The target was a SWIM-type domain-containing protein, or possibly a single domain of it.

Target sequence: MAHLVTLDKTDDDSTDSASRREKARTEEMVVIPEMTADGFATGLYDVHSGSGSAYTVDLDAVIPCDCPDMEYNSPENGCKHFQRVQMMVDETPLPAPDEPAEDYLAALADARDNLLDSLAFHEERAATLNYLVEAADNALDN

Starting binder, a 63-residue helical minibinder: SKKKLKEKLEKQLKVEEKFIKEMDEAKEEYEKGLISEEEAFIKMVAARNIHLQKWNKIEEEPN

The site ran along a helical stretch of the target from Leu105 to Leu140, where leucines and alanines lay among charged side chains, and extended to a patch around strand residues Val30 and Ile32. All structures and outcomes described here were computed, and none was measured in an experiment.

## Trial 1: Positions 24, 37 and 52

Changing binder Asp24 to Lys, Glu37 to Leu and Leu52 to Asp made the predicted interaction stronger than that of the starting design. In the first helix, Asp24 had sat near the like charge of target Glu123, whereas lysine formed a salt bridge with it. In the second helix, Leu37 gave up a salt bridge to target Arg112 but lay against Leu108, Ala109 and Arg112. Position 52 made no lasting contact in either form.

Charge matching and nonpolar packing were both plausible sources of the gain, but the trial could not separate them. The variant became the working design, the basis for further changes and comparisons.

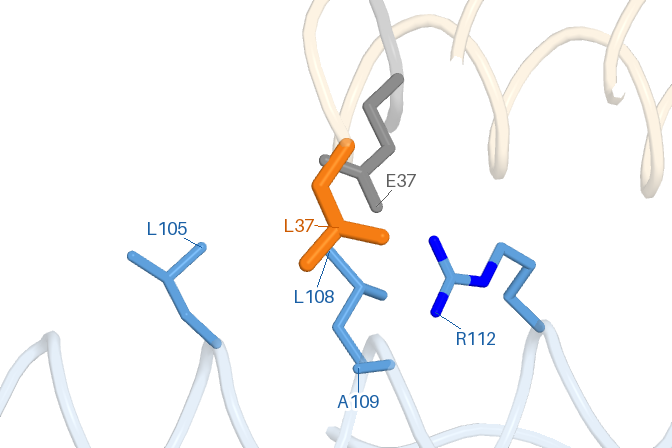
Binder Glu37 to Leu near target Leu108, Ala109 and Arg112, with the old side chain gray, the new one orange and target residues blue. Dashes in these pictures mark polar contacts in a single prediction; the text counts only contacts that most of the models share.

## Trial 2: Positions 44 and 49

The effect of changing Met44 to Leu and Asn49 to Ser, both in the binder's second helix, was to strengthen predicted binding. Methionine had touched target Arg112 and Leu116, while leucine rested on Leu115 and Leu116, an entirely nonpolar pairing. Position 49 stayed peripheral, grazing target Glu28 and Gly50 instead of Arg25. Both changes were kept.

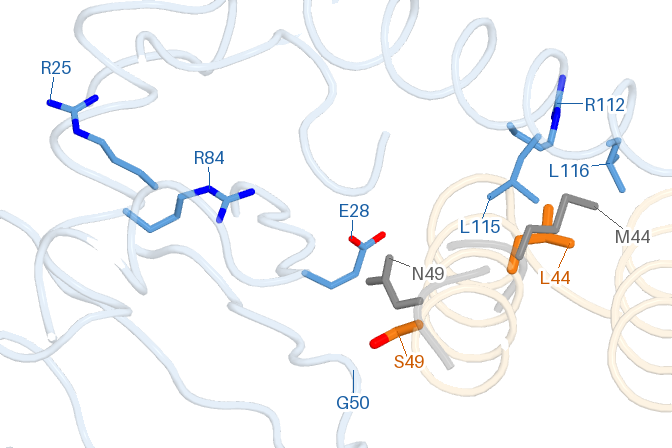
Binder Met44 to Leu and Asn49 to Ser, with target Arg25, Glu28, Gly50, Arg112, Leu115 and Leu116.

## Trial 3: Position 55

Calculations indicated that changing binder Trp55 to Tyr was roughly neutral toward complex formation. Tryptophan, late in the second helix, had spanned target Arg125 and Leu129, while the smaller ring reached only Arg125. The extra reach apparently mattered little. Trp55 stayed.

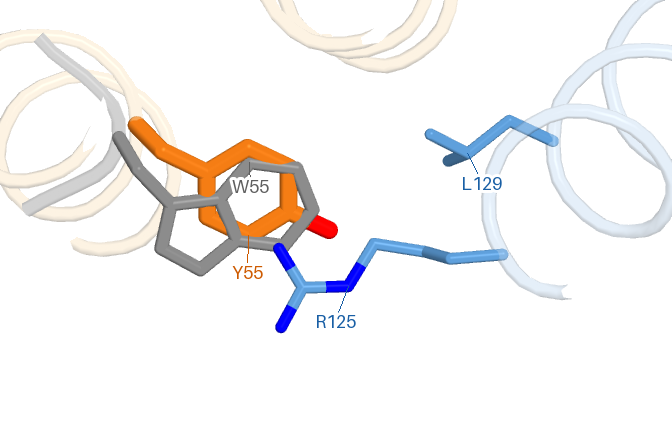
Binder Trp55 to Tyr beside target Arg125 and Leu129.

## Trial 4: Position 30

With binder Tyr30 changed to Phe, predicted binding improved. This first-helix tyrosine had leaned on target Arg112 and hydrogen-bonded to it. Without the hydroxyl, the ring lost that bond but touched both Arg112 and Leu116, suggesting that nonpolar contact was worth more here. Phe30 joined the working design.

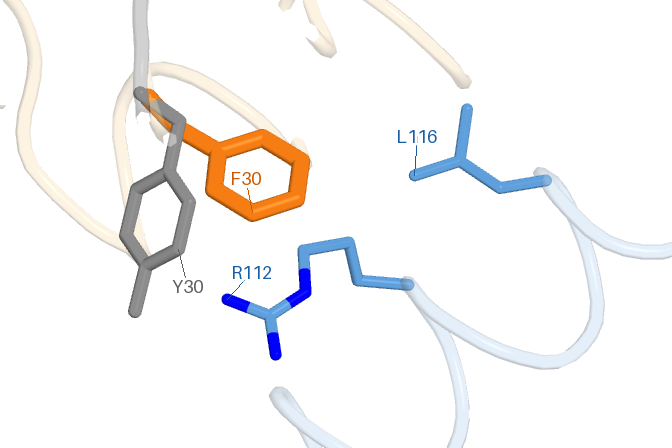
Binder Tyr30 to Phe beside target Arg112 and Leu116.

## Trial 5: Positions 27 and 48

The variant with Lys27 to Arg and Arg48 to Gln was modelled as a weaker binder than the working design. Either side chain at position 27 lay against target Leu116. Glutamine at 48, however, lost the salt bridge to target Glu28 and only brushed Leu115. That loss was the likelier cause, though neither change was isolated. Both were dropped.

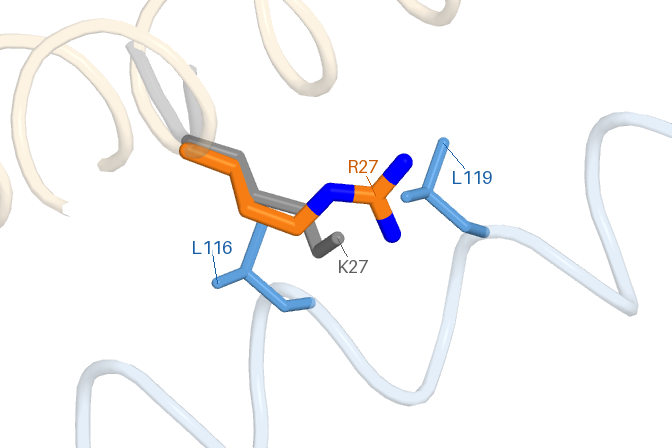
Binder Lys27 to Arg beside target Leu116 and Leu119.

## Trial 6: Position 24

Relative to the working design, changing binder Lys24 to Gln left the predicted interaction about as strong. Glutamine still touched target Leu119 and replaced the salt bridge to Glu123 with a hydrogen bond. A neutral polar partner therefore seemed sufficient for this acid. Lys24 was retained.

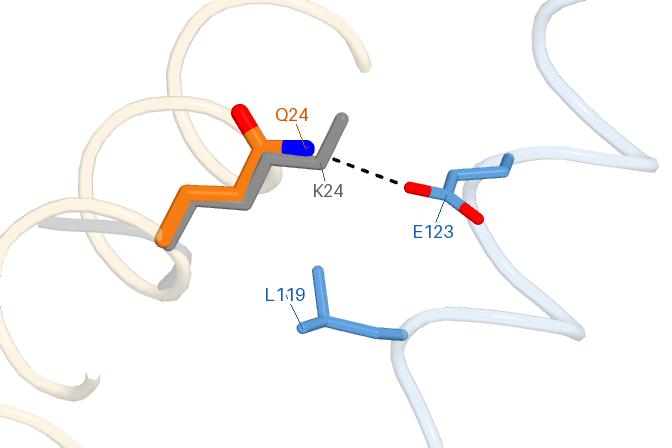
Binder Lys24 to Gln beside target Leu119 and Glu123.

## Trial 7: Position 49

Changing binder Ser49 to Gln greatly weakened predicted binding. Where serine had skimmed the surface, glutamine pressed against target Val30 and Met88 and hydrogen-bonded to Arg84 and the backbone of Val31. The binder shifted, and its Phe41 lost contact with target Val30 and Arg112. The longer side chain probably won its new contacts at the expense of the overall fit. Ser49 stayed.

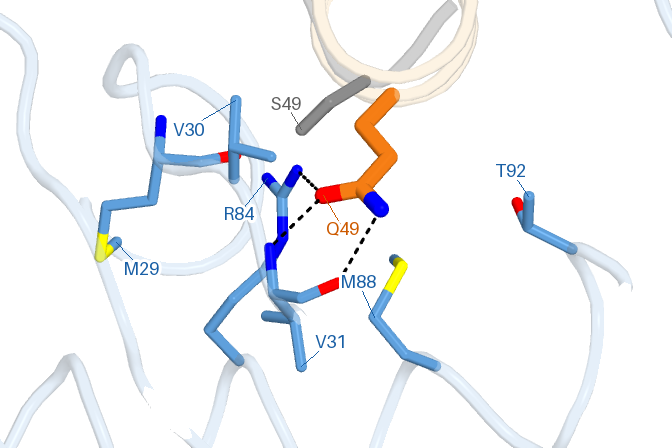
Binder Ser49 to Gln near target Val30, Val31, Arg84 and Met88, with the old binder superimposed on the new pose.

## Trial 8: Positions 41, 44 and 55

In the calculations, changing binder Phe41 to Ser, Leu44 to Val and Trp55 to Tyr strongly disfavored the complex. Phe41 had bridged both parts of the site, touching target Val5, Val30, Leu108, Ala111 and Arg112, whereas serine held no stable contact. Val44 lost target Leu116, Tyr55 lost Leu129, and the binder moved.

Because Tyr55 alone had been neutral, suspicion fell on the smaller residues at 41 and 44, whose shares could not be separated. None of the changes was kept.

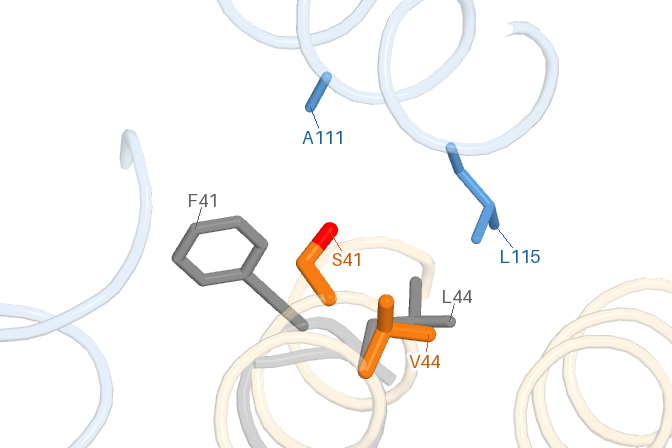
Binder Phe41 to Ser and Leu44 to Val near target Ala111 and Leu115, with the old binder superimposed on the new pose.

## Trial 9: Positions 12 and 16

With Gln12 changed to Ile and Glu16 to Ala in the binder's first helix, predicted binding worsened sharply. Position 12 touched target Leu129 either way. Glu16 had made a hydrogen bond to target His122 and a salt bridge to Arg125, while alanine merely grazed Ala126 and Leu129. Losing these polar links was the more evident explanation, although Ile12 may have contributed. Both changes were discarded.

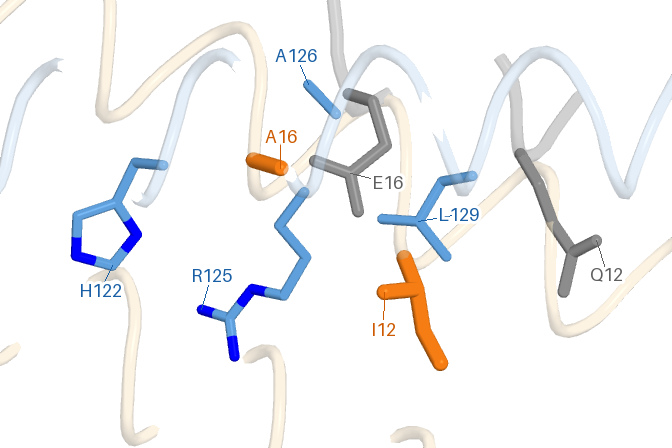
Binder Glu16 to Ala and Gln12 to Ile, with target His122, Arg125, Ala126 and Leu129.

## Trial 10: Position 44

The variant returning Leu44 to Met behaved as a weaker binder in the prediction. Methionine again touched target Arg112 and Leu116, giving up Leu115. This reversal isolated one change from trial 2 and suggested that branched leucine fitted the target's leucine pair better than flexible methionine did. Leu44 remained.

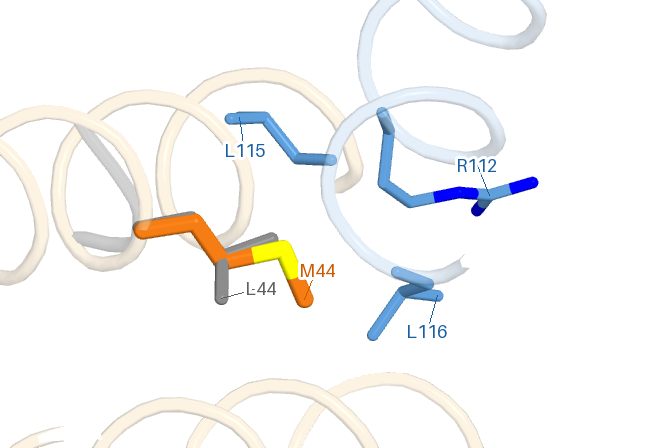
Binder Leu44 to Met beside target Arg112, Leu115 and Leu116.

## Trial 11: Positions 16 and 44

Compared with the working design, changing binder Glu16 to His and Leu44 to Phe made the predicted interaction far weaker. The variant could not be placed reliably on the target, so its contacts offered no explanation. Histidine lacked the negative charge that had paired with target Arg125, and phenylalanine might have crowded Leu115 and Leu116, but both ideas were conjecture. Neither change was adopted.

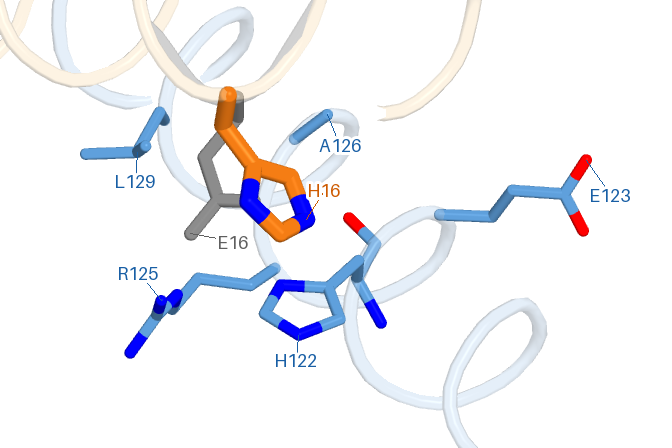
Binder Glu16 to His near target His122, Glu123 and Arg125, with the variant superimposed on the earlier design's pose.

## Trial 12: Position 16

The effect of changing binder Glu16 to Gln was a large loss of predicted binding. Glutamine, similar in size but uncharged, hydrogen-bonded to target His122 and Arg125 yet could not form the salt bridge. The binder's second helix also lost contacts with target Val30, Ile32 and His48. In agreement with the alanine and histidine variants, the result pointed to a need for negative charge, and Glu16 stayed.

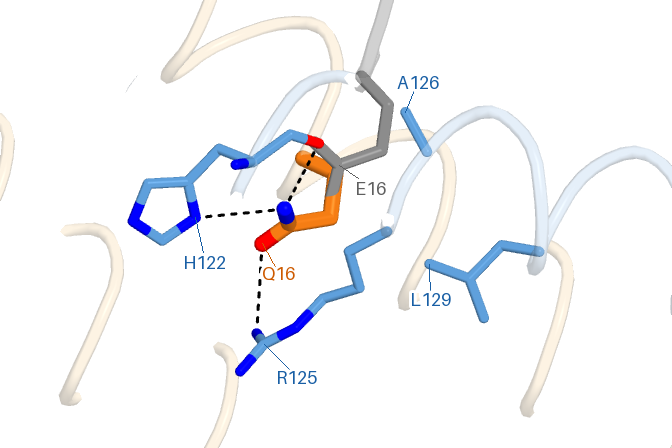
Binder Glu16 to Gln beside target His122, Arg125, Ala126 and Leu129.

## Trial 13: Positions 37, 44 and 48

Calculations showed that changing binder Leu37 to Glu, Leu44 to Met and Arg48 to Lys strongly disfavored binding. Glu37 regained its salt bridge to target Arg112 but surrendered the packing against Leu108 and Ala109. Met44 lost target Leu115, and Lys48 lay against Leu115 instead of pairing with Glu28. Methionine had already proved unfavorable alone, but the full loss could not be apportioned. The working design was unchanged.

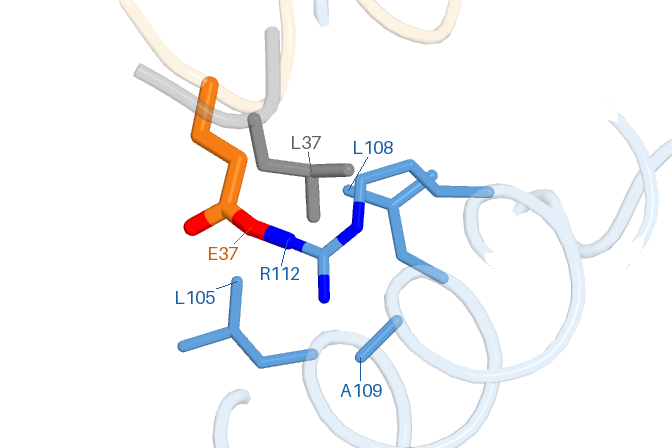
Binder Leu37 to Glu beside target Leu105, Leu108, Ala109 and Arg112.

## Trial 14: Position 48

With binder Arg48 alone changed to Lys, predicted binding worsened greatly. Despite retaining the positive charge, lysine lost the salt bridge to target Glu28 and settled against Leu115. Arginine's longer reach and broad guanidinium group probably made the bridge possible, which also fitted glutamine's failure to reach Glu28 in trial 5. Arg48 was retained.

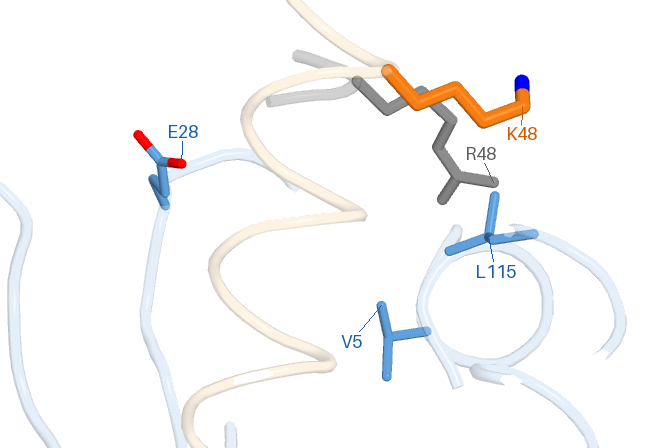
Binder Arg48 to Lys with target Val5, Glu28 and Leu115.

## Trial 15: Positions 13 and 38

The variant with Leu13 to Met and Glu38 to Leu was predicted to be a much poorer binder. In the first helix, Met13 kept target Leu129 and Asn130 but lost Ala126. In the second, Leu38 kept target Ile32 and added Leu108. These modest differences did not explain so large a loss. Both changes were dropped.

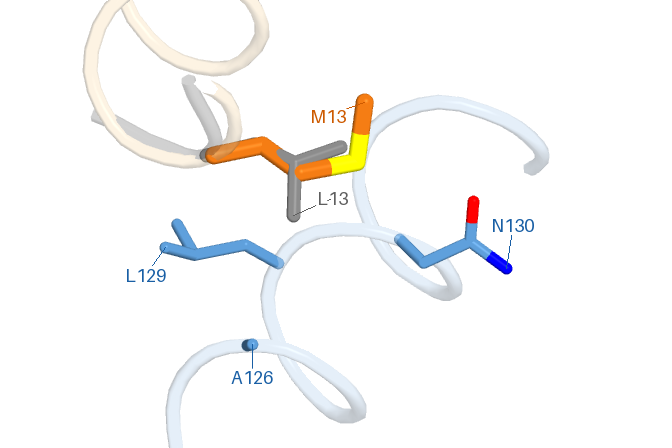
Binder Leu13 to Met beside target Ala126, Leu129 and Asn130.

## Trial 16: Positions 6, 13 and 38

Relative to the working design, changing binder Lys6 to Glu, Leu13 to Val and Glu38 to Ile made the computed interaction far weaker. Lys6 had formed a salt bridge with target Asp137, whereas Glu6 put a like charge beside it, as binder Glu10 now did too. The shorter Val13 lost target Ala126, while Ile38 still touched Ile32. Repulsion and poorer packing may both have contributed, and none of the changes was kept.

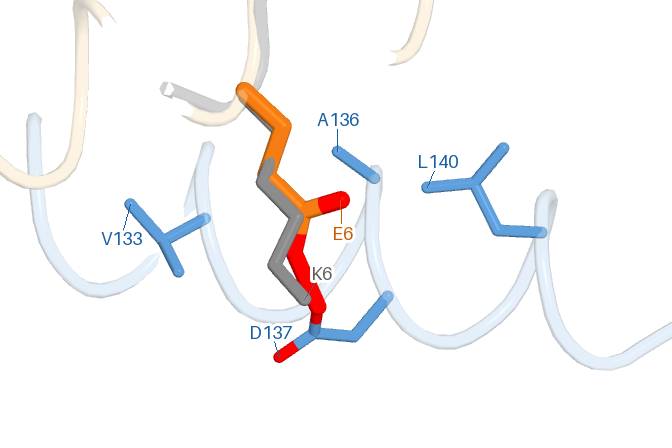
Binder Lys6 to Glu beside target Val133, Ala136, Asp137 and Leu140.

## The final design and its lessons

The best design was the one reached in trial 4, and it was predicted to bind far better than the start, with a confidently modelled interface. It carried Asp24 to Lys, Tyr30 to Phe, Glu37 to Leu, Met44 to Leu, Asn49 to Ser and Leu52 to Asp.

Final sequence: SKKKLKEKLEKQLKVEEKFIKEMKEAKEEFEKGLISLEEAFIKLVAARSIHDQKWNKIEEEPN

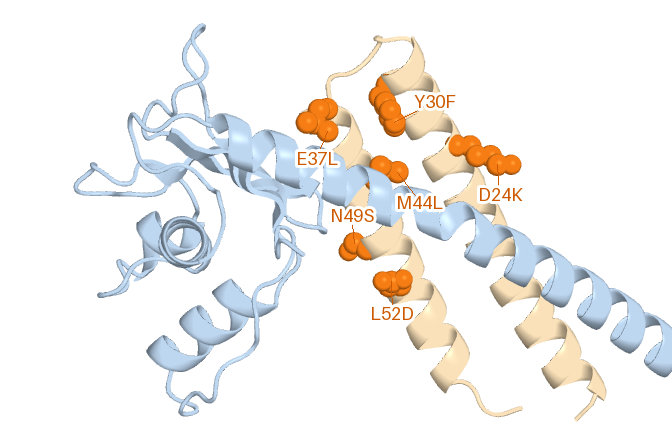
The whole final complex, with the target pale blue, the binder pale orange and side chains that differ from the start as orange spheres.

The predictions favored a nonpolar binder face against the target stretch from Leu108 to Leu116. Single changes supported Phe30 and Leu44, while the evidence for Leu37 and Phe41, and for Leu13 farther along the site, came only from combined changes.

Around this face, they favored specific charge pairs, most clearly binder Glu16 with target Arg125 and binder Arg48 with target Glu28, where even conservative replacements were costly. Binder position 24 accepted lysine or glutamine, and position 55 tryptophan or tyrosine.

The predictions argued against replacing the small residue at binder position 49 with one as long as glutamine. Less directly, they argued against shrinking the side chains at 41 and 44, and against placing acids opposite target Glu123 or Asp137.